The starting design was a helical minibinder of 94 residues, set against the Activator of Hsp90 ATPase homologue 1/2-like C-terminal domain-containing protein of Chitinophaga parva.

Target sequence: MTMEVFSLQKRIAINASPAVIWEALTVPAVMQRWIVDVPVQIIITPRCGGQLQFSGDLHGIPFNNHGEILHWKPEQFVQYTYWSSLSQQADVPEHYARISFRLDEPGHLHFAQENILTAPTYHHFNYYWNTALGLIKKVCEEPVQ

Starting binder sequence: MRVRSDDDDDLDEDAEEELRELYRVVKDAYEILQGSDNPEPKEEGEELVREFVEAVREFGRDLDDLRDAPSPSQAIFAYAMRLVKLAKKELKGV

Modelled complex:
């Protein structure tokens, strides 16, 4: 049986230092401003092998999402696995996406999401990340933090 | 203040592409459920379609309000995926 998988890659210009961008990507209080429009409990252990947890209630839809940090290079690169209860896919490793953020190009943020298993999920994340990356840019470029 | 991009038409196009795809899969899933001999998946499917439609309506309001959040489509996606999962279970039961 041949399975088609999808991936997303996006690049956005952000007029901010790597430290500011890294904070927006990894500090829960800042992540609250771009991840979703409802309160989210965010747990992140900031190291390779560290755990990620996102939980909350999306307008009556409870969610519990988790991941594991695969790479953690402050101000340069973070990659983690990601599984969402909203996807309705079984919570098994072959269903986990991989999300990456890379800051090695000055003034830019590179995003990737790999192992997207269906076209509806691909189109959802294509819209989601265009929006979320724009908010990350806004948060990073604000004159007052 | 608008922050998604310098071109709001690009964001609207992405939202329209997601909605078009989600409507397609919801329609396909609902048709499978309506073909079932079992009333329970039919009733559950009808409820999920109502919830999906309400989520789409709320998303349209959020776009009109120019909210600074990426989240409105997530509820739409969640209900669509519940429908797809329910339809897959029904096909396997055949």
């Amino acid at each position: 049986m041949t399975m088609e998988v999808f991936s997303l890659q996006k690049r956005i210009a952000i007029n901010a230092s790597p430290a500011v961008i890294w904070e927006a990507l990894t500090v829960p209080a800042v992540m609250q401003r771009w991840i979703v429009d409802v309160p989210v409990q965010i747990i992140i252990t900031p190291r390779c092998g560290g755990q990620l947890q996102f939980s909350g209630d999306l307008h009556g839809i409870p969610f519990n999402n988790h991941g594991e940090i695969l790479h953690w290079k402050p101000e340069q690169f973070v990659q983690y696995t990601y599984w969402s209860s909203l996807s309705q896919q079984a919570d098994v490793p072959e269903h986990y996406a991989r999300i990456s953020f890379r800051l090695d190009e000055p003034g830019h943020l590179h995003f990737a999401q790999e192992n997207i298993l269906t076209a509806p999920t691909y189109h959802h994340f294509n819209y989601y990340w265009n929006t979320a990356l724009g908010l990350i840019k806004k948060v990073c470029e604000e004159p007052v933090q | 203040m608008r922050v998604r991009s310098d071109d709001d038409d690009d964001l609207d196009e992405d939202a329209e592409e997601e909605l078009r795809e989600l409507y397609r899969v919801v329609k396909d899933a609902y048709e499978i459920l309506q073909g079932s001999d079992n009333p329970e998946p039919k009733e559950e499917g009808e409820e999920l379609v109502r919830e999906f439609v309400e989520a789409v309506r709320e998303f349209g309001r959020d776009l009109d309000d120019l909210r600074d959040a990426p989240s409105p489509s997530q509820a739409i996606f969640a209900y669509a995926m519940r429908l797809v999962k329910l339809a897959k279970k029904e096909l396997k039961g055949v």

The binder's first helix lay along the target's helical stretch from Ala119 to Asn130. Its third helix ran across the target's Val36, Asp37, Leu58, Ile61, His124, Tyr128 and Leu86 to Gln88, while its second reached the target's Tyr127 through Phe59. All structures and binding effects described here, however plausible, were computed rather than measured. Each trial mutated the best design so far, called the incumbent, and was compared with it.

Trial 1 examined Leu11 to Arg, Glu18 to Asn, Glu21 to Arg and Val25 to Ile, all in the first helix. Predicted binding was greatly diminished. On the target, Leu11 had touched Asn130, Glu18 had hydrogen-bonded to His124, Glu21 had lain against Ala119, Pro120 and His123, and Val25 had met Pro120. The variant had no reliable placement. Replacing two acids and adding two arginines may have made this face too positive, but no mutation could be singled out.

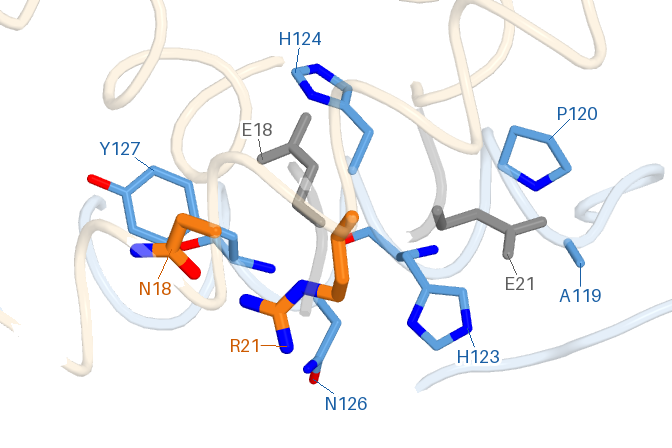
Glu18 to Asn and Glu21 to Arg overlaid on the earlier pose near the target's Pro120, His123 and His124, with old side chains gray, new ones orange and target residues blue. Throughout, dashed lines are the polar contacts of just the one model drawn; the description keeps to bonds found in a majority of the models.

In trial 2, the complex bearing Leu11 to Lys was predicted to be much looser than the incumbent's. The leucine had rested against the target's Asn130, and with lysine no dependable binding arrangement emerged. Both substitutions tried here introduced a long, positively charged side chain, so the position may prefer a nonpolar one.

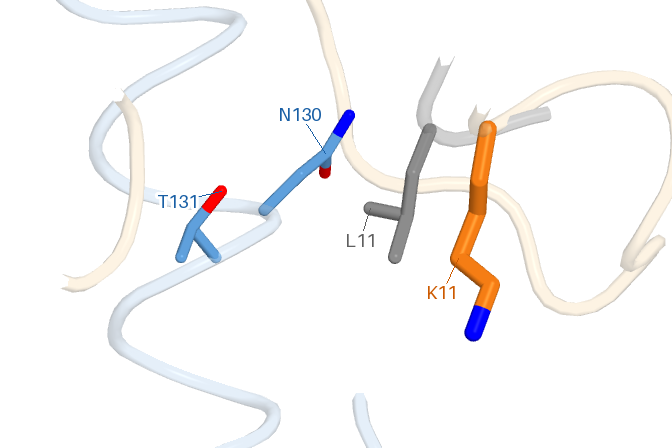
Leu11 to Lys, overlaid on the earlier pose, with the target's Asn130 and Thr131.

In trial 3, predicted binding strength for the Lys85 to Arg variant was far below the incumbent's. This third-helix lysine had touched the target's Gln88, whereas the arginine variant could not be placed with confidence. Arginine keeps the charge and adds a broader tip, but one peripheral contact hardly explained so large a loss.

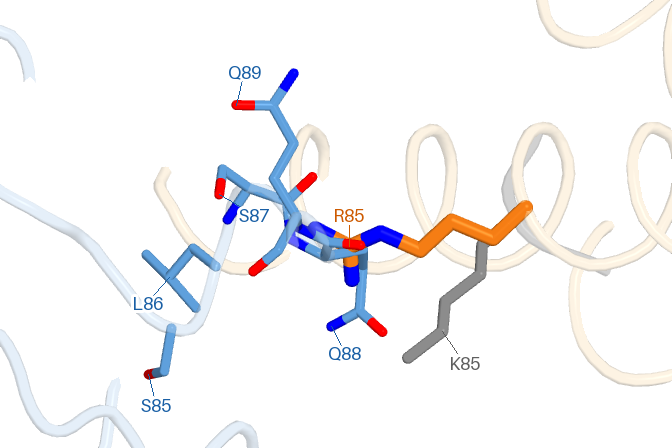
Lys85 to Arg, overlaid on the earlier pose, near the target's Ser87 and Gln88.

Trial 4 looked at Arg4 to Leu, Pro70 to Gly, Ser73 to Glu and Tyr79 to Ala, and the prediction was sharply reduced binding. Arg4, in a loop, had hydrogen-bonded to the target's Tyr127. In the third helix, Pro70 had touched the target's Tyr128 and Leu135, Ser73 its Tyr127, and Tyr79 its Ile61. The variant's position was uncertain. Losing a hydrogen-bond donor, removing two rings and putting a charge beside Tyr127 could each have contributed.

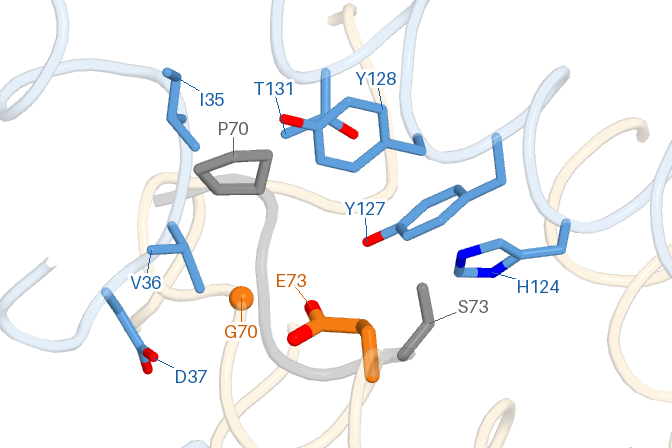
Pro70 to Gly and Ser73 to Glu, overlaid on the earlier pose, near the target's His124, Tyr127 and Tyr128.

Phe59 to Leu, in trial 5, was expected to impair binding severely. The phenylalanine had extended from the second helix to the target's Tyr127, and no convincing complex was found with leucine. Since both are hydrophobic, the reach and flat face of the ring may have been what mattered.

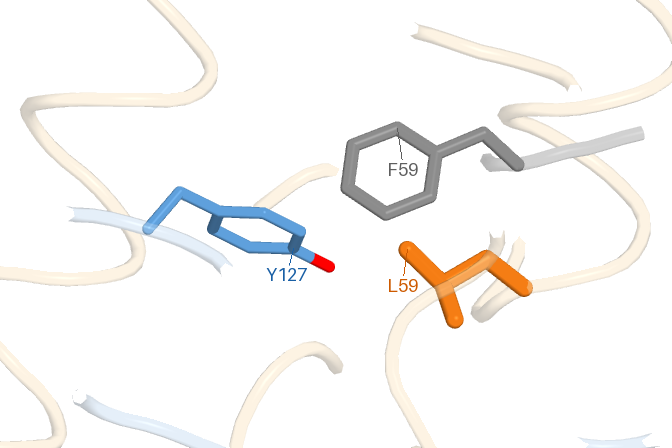
Phe59 to Leu beside the target's Tyr127.

Trial 6 examined Val25 to Ile, Ser71 to Ile, Phe77 to Tyr and Arg82 to Lys. Modelled binding was greatly diminished. Val25 had met the target's Pro120, Phe77 its Ser87, Thr121 and His124, and Arg82 its Gln88. Ser71 had hydrogen-bonded to the target's Asp37, including its backbone. The variant had no reliable placement. An isoleucine side chain cannot form such bonds, which made position 71 a suspect, though an unproven one.

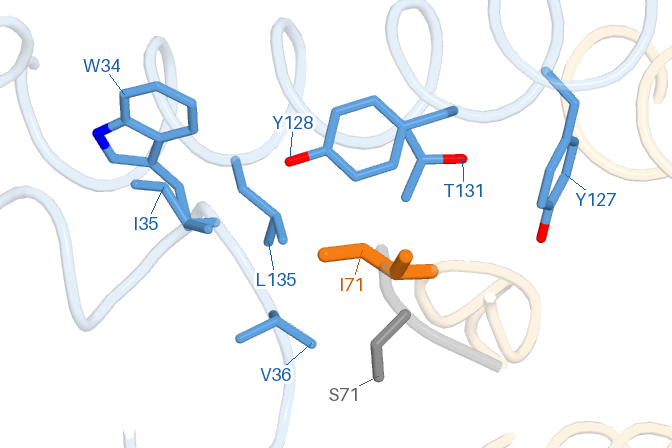
Ser71 to Ile, overlaid on the earlier pose, near the target's Trp34, Ile35, Val36 and Tyr128.

In trial 7, the complex bearing Phe77 to Trp was predicted to be tighter than the incumbent's. From the third helix, tryptophan kept the phenylalanine's contacts with the target's Ser87, Thr121 and His124, reached Leu86 and Phe125 as well, and hydrogen-bonded to Thr121. Its larger ring system offers both a nonpolar surface and an NH donor, which seemed to suit this partly polar pocket. The variant became the incumbent.

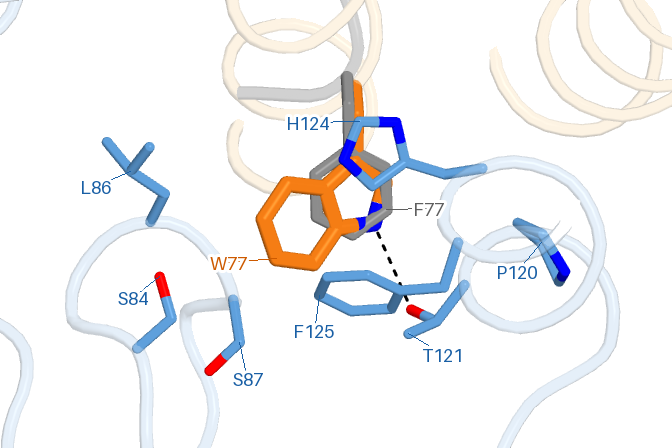
Phe77 to Trp among the target's Leu86, Ser87, Thr121, His124 and Phe125.

In trial 8, computed binding strength for the Gly93 to Ala variant was far lower than the incumbent's. This glycine, at the end of the third helix, had no consistent contact with the target, yet the alanine variant could not be placed with confidence. The contacts offered no explanation.

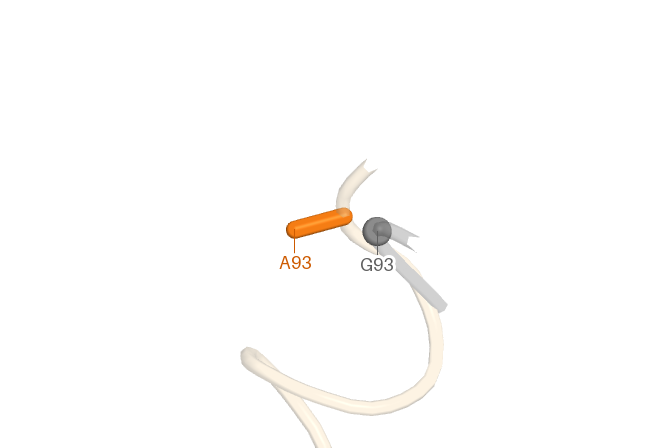
Gly93 to Ala, overlaid on the earlier pose, with no target residue close enough to draw.

Trial 9 looked at Ser73 to Leu, and the prediction was much weaker binding. In the incumbent, this serine had hydrogen-bonded to the target's His124 and sat against Tyr127. Leucine left the arrangement of the complex unresolved. As glutamate here had also belonged to a poorly ranked variant, the gap may have room only for a small side chain.

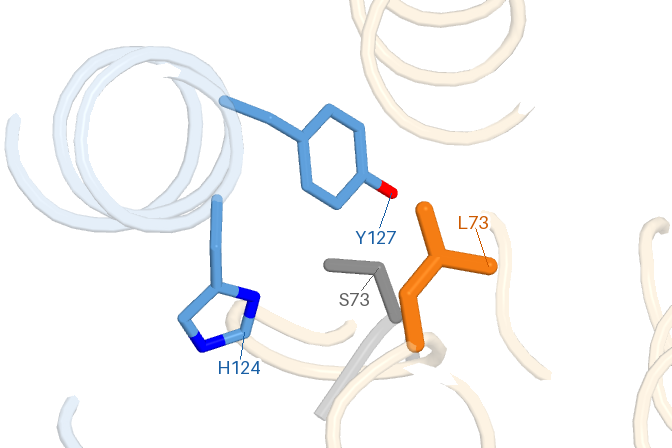
Ser73 to Leu beside the target's His124 and Tyr127.

Leu66 to Gly, in trial 10, was expected to improve binding. Neither residue, near the start of the third helix, touched the target consistently, although the binder's Ser71 gained packing against the target's Asp37. Glycine's flexibility may have let this end of the helix settle differently, but the contacts explained little. The mutation was carried forward.

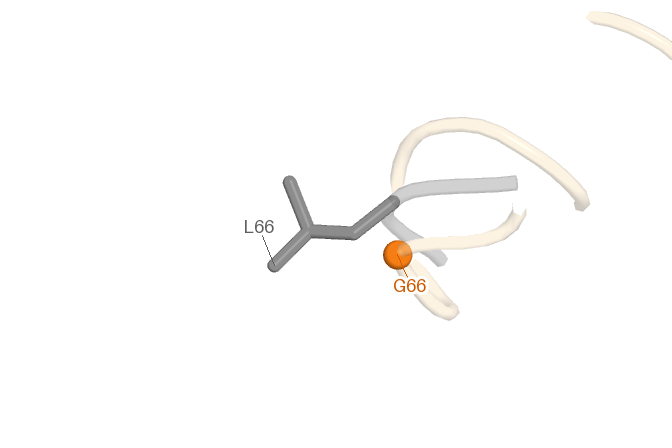
Leu66 to Gly, with no target residue close enough to draw.

Trial 11 examined Pro72 to Leu, Gln74 to Phe, Ala75 to Val and Met81 to Phe, all in the third helix. Predicted binding was enhanced. Gln74 had touched the target's His124 and Tyr128, and phenylalanine added Val36, Leu58, Leu86 and Phe125. Val75 sat against the target's Leu58, His59 and Ile61, where alanine had only grazed Leu58 and Ile61. Leu72 met the target's His59 in place of proline's faint contact with Asp37, and Phe81 kept Gln88 while exchanging Ser87 for Pro120. Fuller burial of nonpolar surface plausibly outweighed small losses elsewhere, such as the binder's Ala78 leaving Ile61. The credit belonged to the set, and all four entered the incumbent.

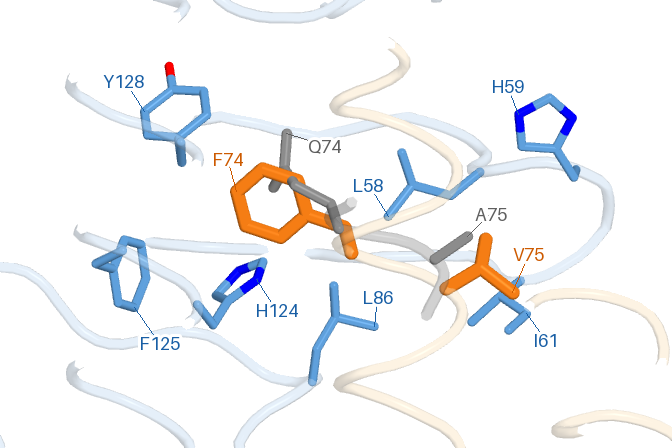
Gln74 to Phe and Ala75 to Val among the target's Leu58, His59, Ile61, Leu86, Phe125 and Tyr128.

In trial 12, the complex bearing Leu63 to Phe, Pro70 to Tyr, Trp77 to Tyr and Lys85 to Asn was predicted to be much looser than the incumbent's. Position 63, in a loop, lost its faint contact with the target's Tyr127, and Asn85 only brushed Gln88. Tyr77 kept the hydrogen bond to the target's Thr121 but no longer reached Ser84 or Phe125. Tyr70 gained a hydrogen bond to the backbone of the target's Trp34 and contacts with Ile35 and Leu135. However, the binder shifted, and its Asp14 lost hydrogen bonds to the target's Asn126 and Asn130 along with packing on Tyr127. The new contacts apparently did not compensate.

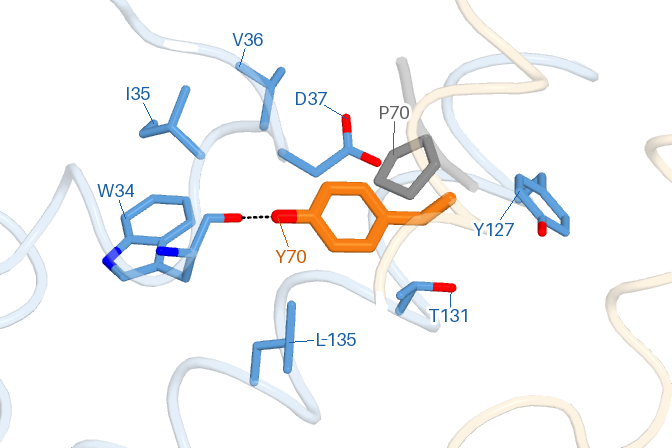
Pro70 to Tyr near the target's Trp34, Ile35, Val36, Thr131 and Leu135.

In trial 13, modelled binding strength for the Arg67 to Leu variant was far below the incumbent's. Neither side chain at this third-helix position made a steady contact with the target. The binder again moved: its Glu18 gained hydrogen bonds to the target's His123 and Asn126, while its Asp14 let go of Asn126, Tyr127 and Asn130. The loss seemed tied to this shift, whose cause the contacts did not reveal.

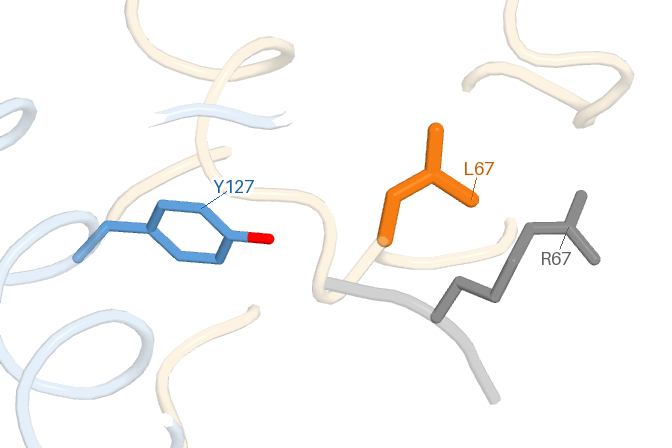
Arg67 to Leu near the target's Tyr127, with the old binder laid onto the new pose.

Trial 14 looked at Val25 to Ala, and the prediction was a large drop in binding. Valine had rested on the target's Pro120, which alanine scarcely reached. The binder's Leu22 picked up contact with that proline, apparently without replacing what was lost. Covering the ring probably needed more than a methyl group, although both variants with the larger isoleucine had also fared badly, amid other mutations.

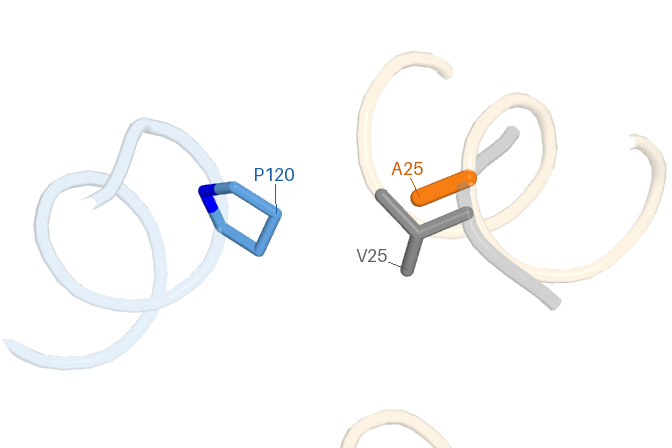
Val25 to Ala beside the target's Pro120.

In trial 15, Glu18 to Asp, Phe59 to Leu, Val75 to Ala and Trp77 to Tyr were together expected to impair binding severely. Asp18 hydrogen-bonded to the target's His123 and Asn126 instead of His124, and Leu59 still touched Tyr127. Ala75 lost the target's Leu58 and only grazed His59 and Ile61, while Tyr77 lost Ser84, Phe125 and the hydrogen bond to Thr121. The binder shifted, releasing the same Asp14 contacts as before. Every replacement was smaller, so an underfilled interface was a reasonable interpretation.

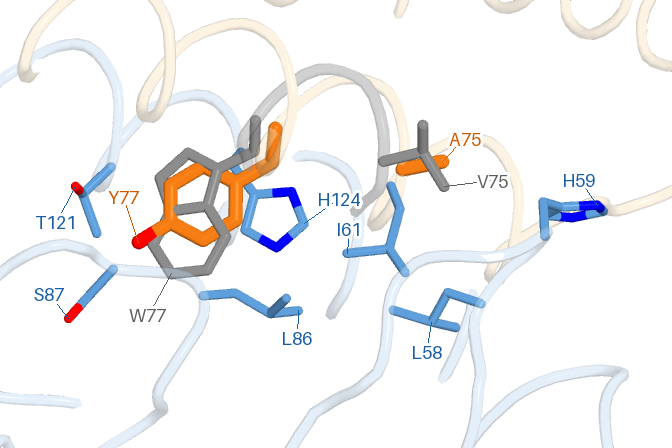
Trp77 to Tyr and Val75 to Ala near the target's Leu58, His59, Ile61, Leu86, Thr121 and His124.

Trial 16 examined Ala78 to Pro. Predicted binding was greatly diminished. The alanine had sat against the target's Leu86, and the proline variant had no dependable placement. Proline lacks the backbone NH that a helix needs, so it may have distorted the third helix right beside Trp77.

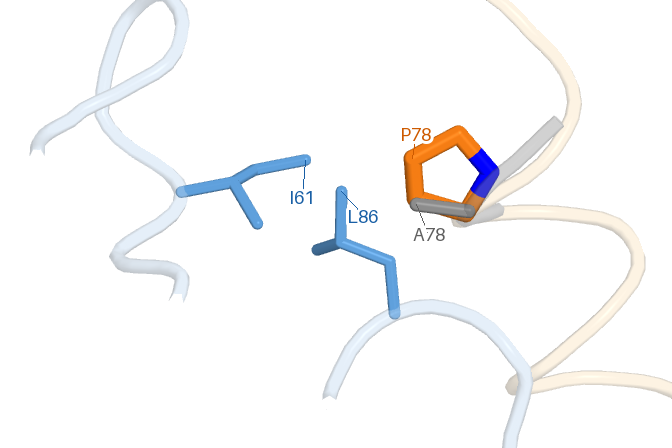
Ala78 to Pro, overlaid on the earlier pose, beside the target's Ile61 and Leu86.

In trial 17, the complex bearing Glu18 to Phe, Arg67 to Leu, Pro70 to Ala and Phe81 to Met was predicted to be tighter than the incumbent's. Phe18 gave up the hydrogen bond to the target's His124 but lay against His123, His124 and Tyr127, a ring among rings. Leu67 now touched the target's Trp34, Val36, Asp37 and Leu135. Ala70 kept the target's Tyr128 and Thr131 while leaving Val36 and Asp37, and the restored Met81 traded Pro120 for Ser87. The binder's Asp68 came close to the target's Asp37, a possible repulsion. Since Leu67 alone had fared badly, its new contacts evidently depended on the accompanying mutations, perhaps on room left by Ala70. All four were kept.

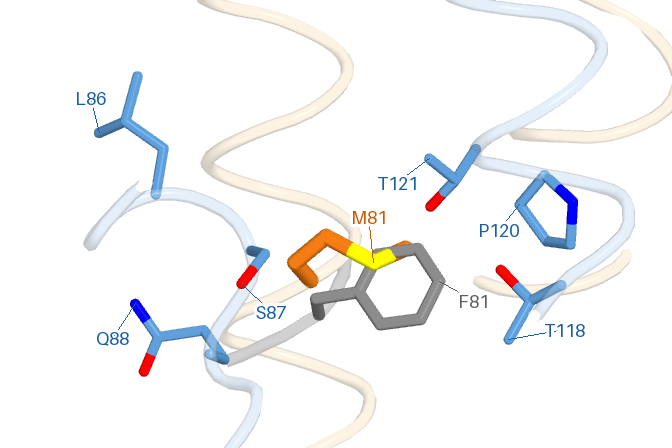
Phe81 to Met near the target's Ser87, Gln88 and Pro120.

That variant was the best design overall, with a confidently modelled interface and predicted binding far stronger than at the start. It carried Phe18, Gly66, Leu67, Ala70, Leu72, Phe74, Val75 and Trp77 in place of the original residues.

Final binder sequence: MRVRSDDDDDLDEDAEEFLRELYRVVKDAYEILQGSDNPEPKEEGEELVREFVEAVREFGRDLDDGLDAASLSFVIWAYAMRLVKLAKKELKGV

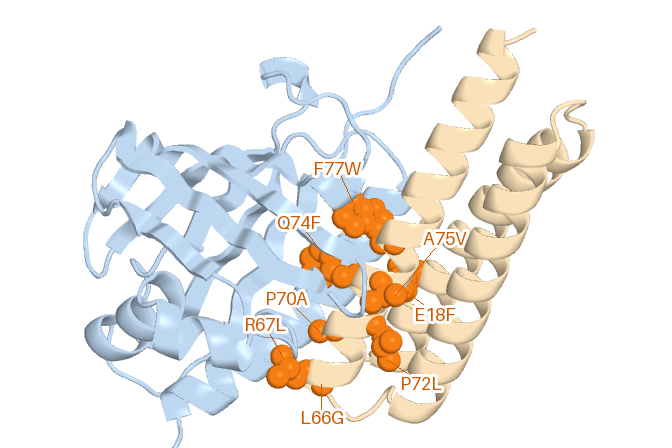
The whole final complex, with the target pale blue, the binder pale orange and side chains that differ from the start as orange spheres.

For this target, the predictions favored a binder whose third helix filled the surface between Leu58, Leu86, Phe125 and Tyr128. The clearest single gain at the interface was tryptophan at binder position 77, which combined broad packing with a hydrogen bond to the target's Thr121. Phenylalanine at 74 and valine at 75 extended the nonpolar coverage, and phenylalanine at 18 and leucine at 67 added more on either side, though these succeeded only within combinations. Around that core, the favored binder kept an aromatic residue at 59 against the target's Tyr127, valine at 25 on Pro120, a small serine at 73, and hydrogen bonds from Ser71 to Asp37 and from Asp14 to Asn130.

The predictions disfavored positive charge at binder position 11, bulk at 73, smaller side chains at 25 and 59, proline at 78, and shifts that pulled Asp14 off the target. Tyrosine at 77 appeared only in losing combinations. Arginine at 85 and alanine at 93 also fared badly for unclear reasons, so even mild or distant mutations could not be assumed harmless.